Refining a minibinder against a Diphyllobothriidae tyrosine phosphatase domain

The binder covered a surface made almost entirely of loops, with a nonpolar patch rich in methionine and charged groups on its flanks. That surface belonged to a tyrosine specific protein phosphatases domain-containing protein from Diphyllobothriidae, and the binder was a helical miniprotein of 72 residues. All structures and outcomes here were computed, and none was checked by experiment.

Target sequence, possibly one domain of the protein: MSYAPPHFSWVTEHVAGFAFPALRENLDYLVNKAHITHLITLCREKPEHIEDFPSLHHHYHPVGGFTEDDLDLVKEIVDIMVDAESKNEKSGVHCQMGMVRTGTILAAYLANKNKVDGITATKQLGKLRRKSLVEGTDAEVVRLYAESLGYS

Starting binder sequence: NDDDDDDDDEDEEFYLEMYRQFGPEVFIAMLRRVKDPEDKAMIEYYFRKALKAVRRVEGREGGDEEEEEEEE

Folding the sequences together gives this model.
């Protein structure tokens, strides 16, 4: 049986966020139902069953949370998602609950895609995903990222 | 701090949906593997909130008010 990881939602046609895909059925859904080919892991634990899905490109970037010192990492992760999208490939981003760390990357991605400042991007994300919880240093890194693109 | 709010009615539907999607199987699998204590506490917090939301709904729907479950 195949079913979505918890807290799964699309923020665009090419990018989704979700909680930790703990079950093999979750990865099966990502690959065979959602057609995601890039999986971005932001927590220390890696999903156990990744080796069963060789078409899934795994990008491992563990953080405890984002700070202003992580601006280059945020750029790197969003570039993975944007590059995949330019090839019509889909990306999924997760942490444990799909809230703070996932929300931070998704807000940054939306700032890039929609060409808006970090506050606006975070607000857009909140309309798409409940409990995105991008606050404090996580919100600040989104602001700095958007500013680096020329949006403030 | 968001664990202090016992009557999150605006979030009830979120926690009910969380329980439908996670369920005990997923929460237990996550807790078995998680190493970071802050992540563990967060997962436990949301599991508790999801269970609480389910029990609130069950108490309202059934007239099933048997307070008689294990209050030892």
């Amino acid at each position: 049986m195949s079913y979505a990881p918890p807290h799964f939602s699309w923020v665009t046609e090419h990018v989704a966020g979700f909680a930790f895909p703990a079950l093999r059925e979750n990865l099966d859904y990502l690959v065979n139902k959602a057609h995601i080919t890039h999986l971005i892991t932001l927590c220390r634990e890696k999903p156990e069953h990744i080796e069963d899905f060789p078409s899934l490109h795994h990008h491992y970037h563990p953080v405890g949370g984002f700070t202003e010192d992580d601006l280059d990492l945020v750029k790197e992760i969003v570039d993975i998602m944007v590059d995949a999208e330019s090839k019509n490939e889909k990306s999924g981003v997760h942490c444990q609950m799909g809230m703070v760390r996932t929300g931070t990357i998704l807000a940054a991605y939306l700032a890039n895609k929609n060409k808006v400042d970090g506050i606006t991007a975070t607000k857009q994300l909140g309309k798409l995903r409940r409990k995105s919880l991008v606050e404090g240093t996580d919100a600040e890194v989104v602001r700095l990222y958007a500013e680096s693109l020329g949006y403030s | 701090n968001d664990d202090d709010d016992d009557d999150d009615d605006e979030d009830e539907e979120f926690y009910l949906e969380m329980y439908r999607q996670f369920g005990p199987e997923v929460f237990i699998a996550m807790l078995r593997r998680v190493k970071d204590p802050e992540d563990k506490a967060m997962i436990e917090y949301y599991f508790r909130k999801a269970l609480k939301a389910v029990r609130r709904v069950e108490g309202r729907e059934g007239g099933d008010e048997e307070e008689e479950e294990e209050e030892e």

In the starting model, the binder's second helix lay against target P6, H7, R130 and K131. Its third helix and the following loop reached target L23, E45 and E48, while its fourth helix met target Q96 and R101. All three helices brought nonpolar side chains to target M97. Each candidate was made from the current lead, initially this starting design, and compared with it.

The substitution D39->Y, in the fourth helix, was predicted to weaken binding greatly. The aspartate had formed a salt bridge with target R101 and a hydrogen bond with target Q96, despite lying near the like charge of target E45. With tyrosine, the binder could not be placed reliably. Losing the charge, adding a bulky ring, or both may have been responsible.

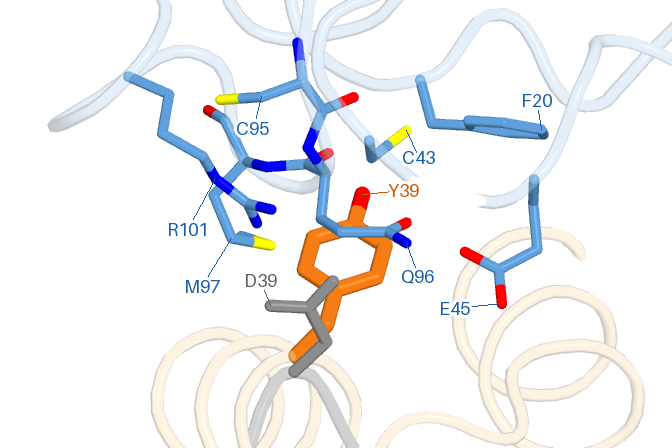
D39->Y laid onto the earlier pose, with the old side chain gray, the new one orange, and target residues including E45, Q96 and R101 blue. The close-ups each come from a single predicted structure, whose polar contacts are dashed; the description keeps to bonds found in a majority of the models.

E25->Q, in the third helix, left predicted binding about the same. Neither glutamate nor its neutral amide counterpart made a lasting contact with the target, which probably explained why the charge mattered little. The substitution was not kept.

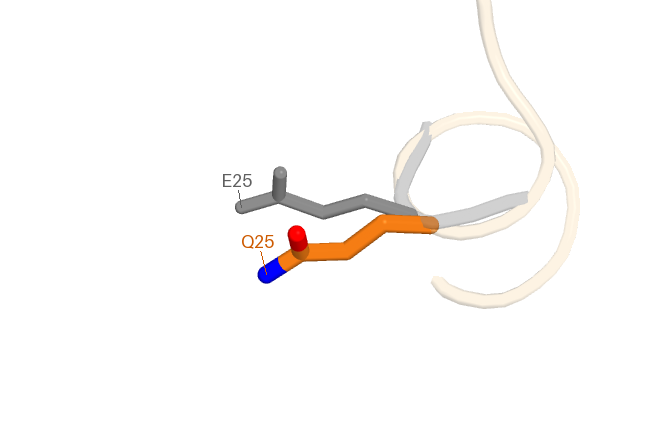
E25->Q with the old binder laid onto the new pose and no target residue close enough to draw.

The calculation was indifferent to M42->S in the fourth helix. Methionine had rested against target Q96 and M97, whereas the small serine only grazed M97, and binder D39 lost its hydrogen bond to target Q96. These contacts appeared dispensable, and the starting design remained the current lead.

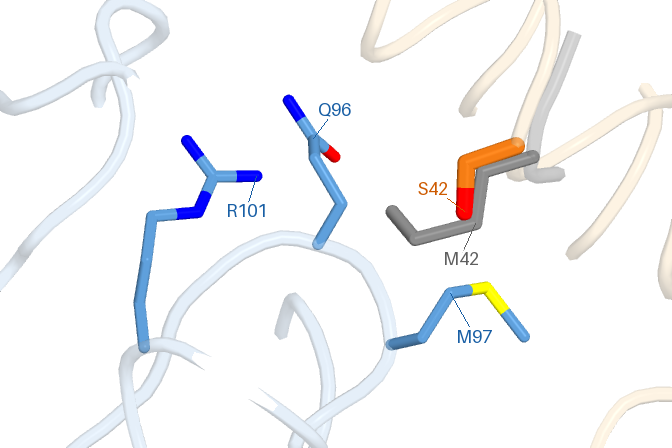
M42->S beside target Q96, M97 and R101.

A candidate combining Q21->F and F22->M in the second helix with V26->L in the third was computed to be roughly neutral. Position 21 gave up its contact with target P6 and its hydrogen bond to the backbone of target H7. Binder F22 had touched target P6, A19 and M97, but methionine only brushed M97, while position 26 traded target L23 for P6. Other contacts shifted too, with binder F14 reaching target L133 and binder M30 reaching target M97. Gains may have offset losses, and the set was not retained.

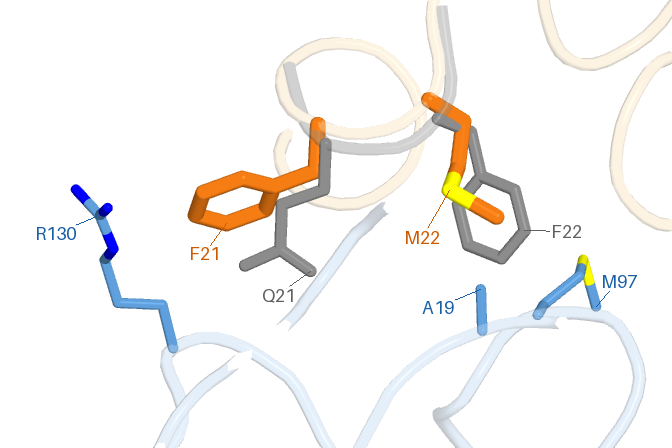
Q21->F and F22->M near target A19, M97 and R130, with the old binder laid onto the new pose.

F14->T, in the second helix, was predicted to boost binding. The ring had spanned target H7, M99, R130 and K131, of which threonine kept only K131, and binder D11 lost its salt bridge to that lysine. Meanwhile binder M18 gained target M99, binder M30 gained target M97, and binder Q21 shifted its packing from target P6 to H7. A better fit around the target's methionines might have outweighed the losses, though the contacts did not settle this. The candidate became the current lead.

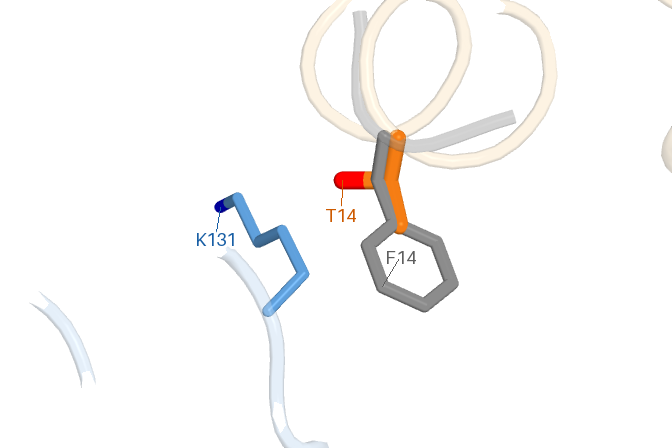
F14->T beside target K131, with the old binder laid onto the new pose.

The reversal T14->F, together with R20->N in the second helix and V34->A in the loop after the third, was favored by the calculation. Phenylalanine recovered target H7, M99 and R130, binder D7 and D11 formed salt bridges with target K131, and the packing shifts seen with threonine were undone. Position 20 had no persistent target contact in either form, and position 34 only skimmed target E45 and Q96 before and after.

This candidate became the current lead. It differed from the start only by R20->N and V34->A, so that pair evidently helped, although their separate effects were unknown and their own contacts offered no explanation.

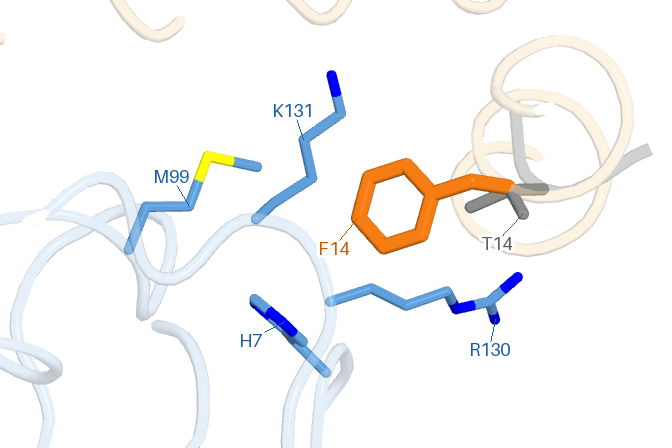
T14->F among target H7, M99, R130 and K131, with the old binder laid onto the new pose.

In the same loop, A34->S was computed to be strongly unfavorable. Serine touched target E45 and Q96 as lightly as alanine had. Binder M30 gained contact with target Q96, and binder D7 lost its salt bridge to target K131, but these changes hardly explained so large an effect. The hydroxyl may have altered the loop's preferred shape. Alanine stayed.

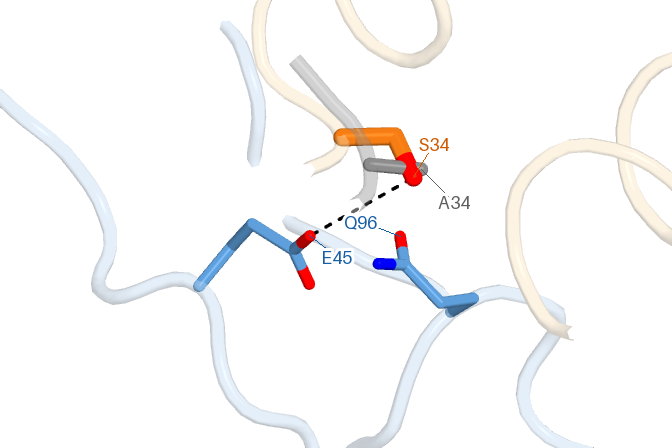
A34->S next to target E45 and Q96.

M18->L, in the second helix, was predicted to strengthen binding. Both side chains lay against target M97. Leucine is branched and less flexible than methionine, so it may have made that nonpolar contact with less loss of freedom. The salt bridge from binder D7 to target K131 disappeared here too, suggesting that it was not essential. The current lead now carried L18 along with N20 and A34.

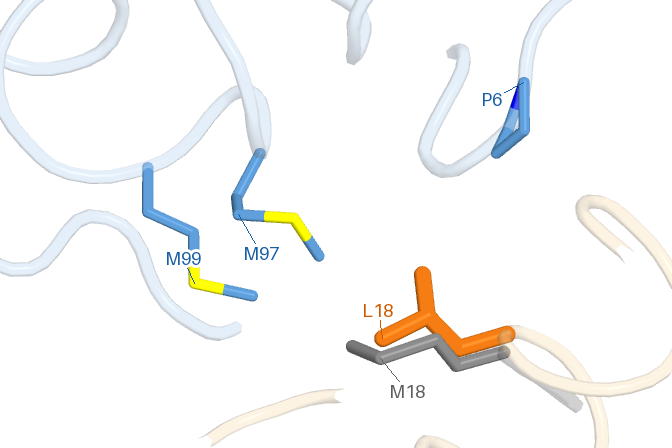
M18->L with target P6, M97 and M99.

Together, F27->I in the third helix, A34->G in the loop and D39->E in the fourth helix were heavily disfavored by the calculation. Binder F27 had contacted target M97, binder A34 had grazed target E45 and Q96, and binder D39 had paired with target R101. No dependable bound arrangement emerged for the candidate. A lost ring, a looser loop and a longer acid were all plausible causes, and none could be singled out.

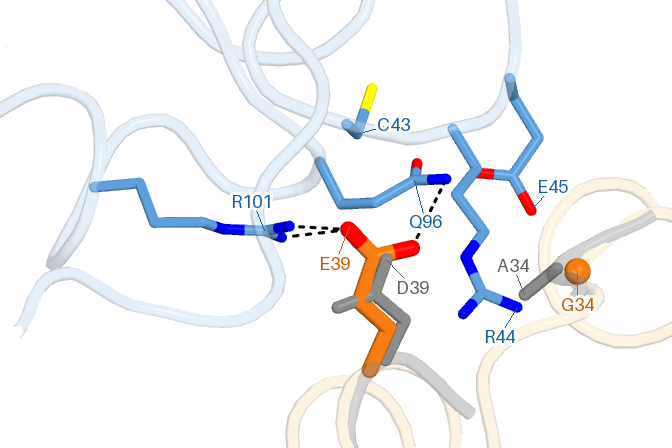
D39->E and A34->G near target R44, E45, Q96 and R101.

F22->A, in the second helix, was predicted to diminish binding. The ring had bridged target P6, A19 and M97, while alanine reached only P6, and binder D36 also lost its packing against target R44. New contacts from binder M42 to target M99 and from binder I43 to target M97 did not make up the difference. A methyl group probably left this nonpolar site underfilled, and F22 was retained.

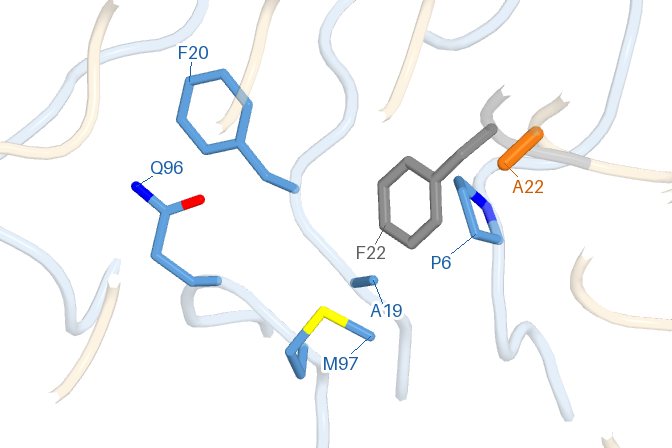
F22->A among target P6, A19, F20, Q96 and M97.

With V54->N, far along the fourth helix, predicted binding scarcely changed. Neither residue engaged the target consistently. A hydrogen bond that binder Y15 made to target K131 in the current lead was lost at no apparent cost. The substitution was not carried forward.

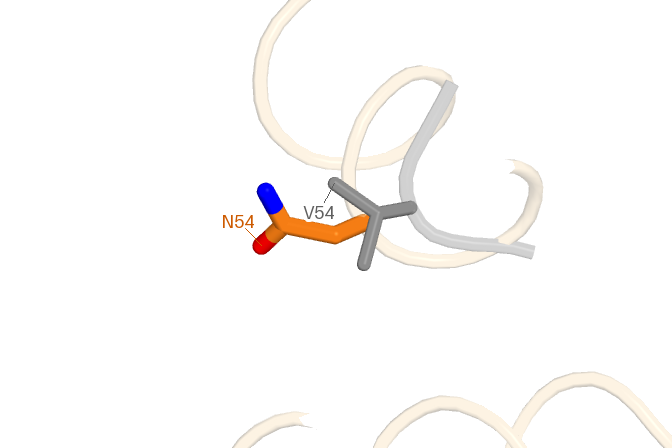
V54->N, with no target residue near enough to be shown.

K40->R, also in the fourth helix, was computed to be about neutral. It preserved the positive charge, and neither side chain held a target contact, even though the neighboring binder D39 did. Adjacent residues in a helix point in different directions and can have very different roles. Lysine stayed.

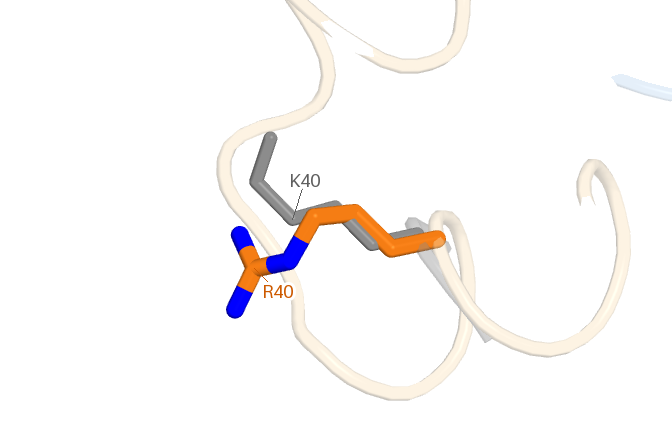
K40->R, with no target residue within drawing range.

M42->E made no appreciable difference to predicted binding. Glutamate maintained the contact with target M97 and added a salt bridge to target R101. The cost of taking a charge partly out of water may have cancelled the benefit of pairing it. Since serine had also been tolerated, this position seemed undemanding, and the current lead kept its methionine.

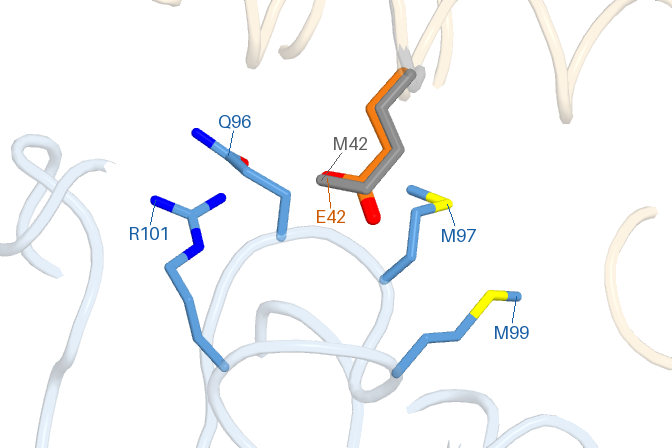
M42->E beside target Q96, M97, M99 and R101.

The charge reversal E44->R, in the binder's fourth helix, was neither favored nor disfavored by the calculation. The position had no stable partner on the target with either charge, which likely accounted for its tolerance. Binder M42 picked up a contact with target Q96, but the current lead was unchanged.

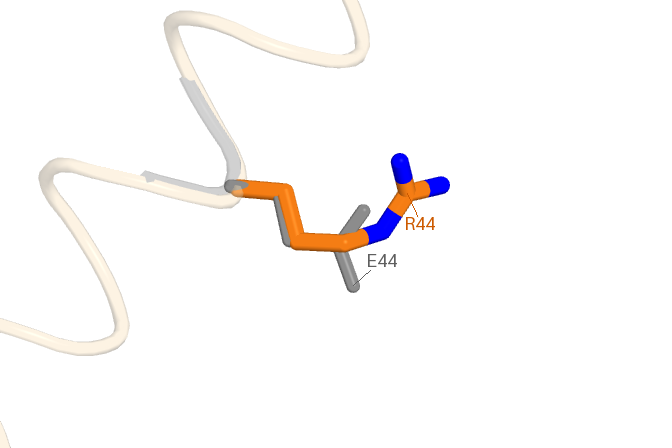
Binder E44->R, with no target residue close enough to appear.

A candidate with F22->A, F27->L and Y45->F, spread over the second, third and fourth helices, was predicted to weaken binding sharply. Alanine again kept only target P6, and leucine lost the contact that binder F27 had made with target M97. Binder position 45 stayed out of the interface, while binder I43 gained target M97. The drop exceeded that of F22->A alone, plausibly because both rings had been withdrawn from target M97, although a contribution from Y45->F could not be excluded.

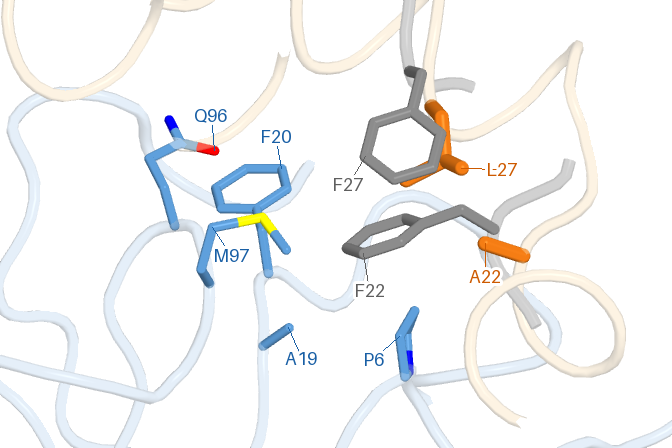
F22->A and F27->L with target P6, A19, F20, Q96 and M97.

I43->M, in the fourth helix, was computed to be unfavorable. Isoleucine had leaned on target Q96, and methionine reached both Q96 and M97. Binder M30 also gained target A22, while binder D36 lost its packing against target R44. The longer, more flexible chain may have nudged the binder out of its preferred fit, so reaching more of the target brought no predicted benefit. Isoleucine was kept.

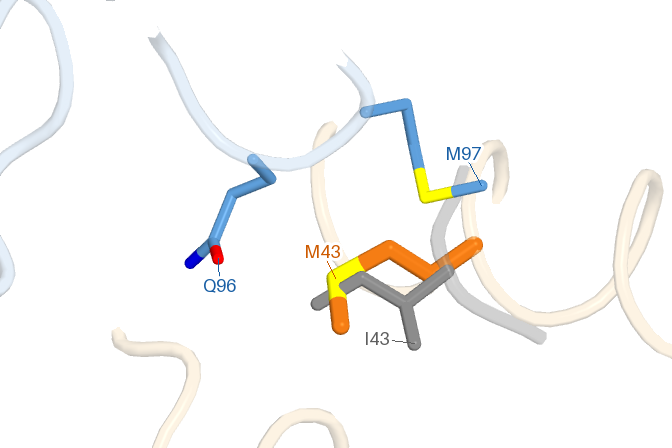
I43->M against target Q96 and M97.

The combination of F14->W, Y15->D and Q21->F, all in the second helix, was predicted to diminish binding greatly. Tryptophan retained the phenylalanine's contacts with target H7, M99, R130 and K131. Aspartate lost the tyrosine's hydrogen bond to target K131, and binder F21 lay against target P6 and H7 without the glutamine's hydrogen bond. Farther away, binder M30 lost target F20, and binder K35 and D36 no longer packed against target R44. This suggested a wider shift in the interface that could not be assigned to one substitution. The set was discarded.

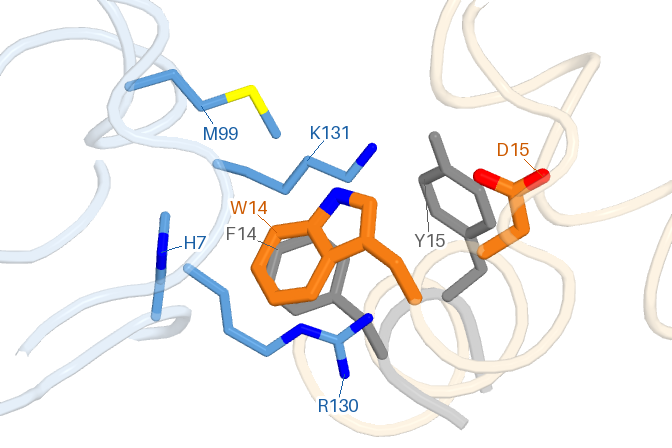
F14->W and Y15->D near target H7, M99, R130 and K131.

D39->H, in the fourth helix, was strongly disfavored by the calculation. Aspartate had sat against target Q96 and formed the salt bridge with target R101, whereas the histidine candidate had no trustworthy placement. Like tyrosine, histidine replaced a compact acid with a ring lacking negative charge, which supported the idea that this site needed aspartate's size, its charge or both.

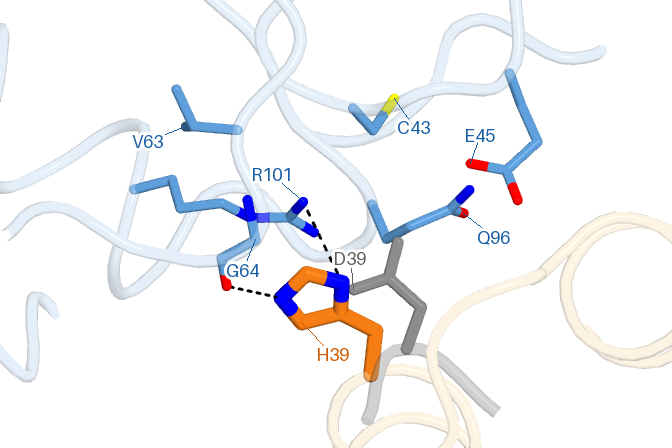
D39->H with target residues including C43, E45, Q96 and R101.

The best design overall was the one produced by M18->L, which also carried R20->N and V34->A. It was predicted to bind far better than the starting design, and its interface was modelled with confidence.

Final binder sequence: NDDDDDDDDEDEEFYLELYNQFGPEVFIAMLRRAKDPEDKAMIEYYFRKALKAVRRVEGREGGDEEEEEEEE

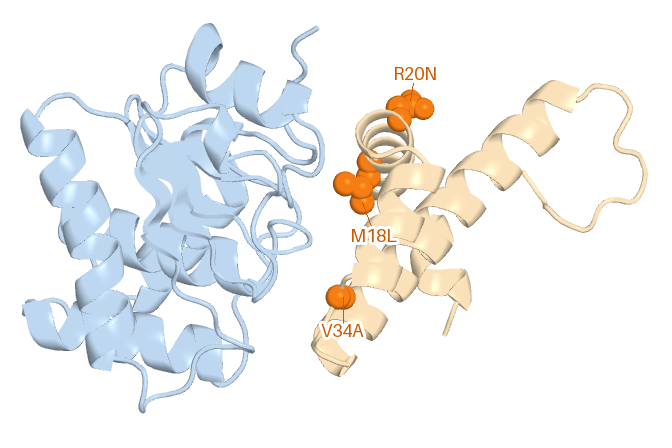
The whole final complex, with the target pale blue, the binder pale orange, and side chains that differ from the start as orange spheres.

Taken together, the predictions favored a binder that surrounded target M97 with substantial nonpolar side chains: leucine at binder position 18 and phenylalanines at 22 and 27, although 27 was changed only in combinations. Next to target Q96 and R101, they favored isoleucine at binder position 43 and aspartate at 39, where every candidate with a replacement fared far worse. Alanine at loop position 34 was favored jointly with asparagine at 20. On the flanks, the final model paired binder D11 with target K131, binder R33 with target E48, and binder D36 with target R44, though those binder residues were never varied.

The predictions argued against rings at binder position 39, serine at 34, alanine at 22 and methionine at 43. They left more freedom at position 14, where both phenylalanine and threonine appeared in improved designs, and at 42, which accepted small or acidic side chains. Substitutions at binder positions 25, 40, 44 and 54, outside the interface, were tolerated but offered no predicted gain.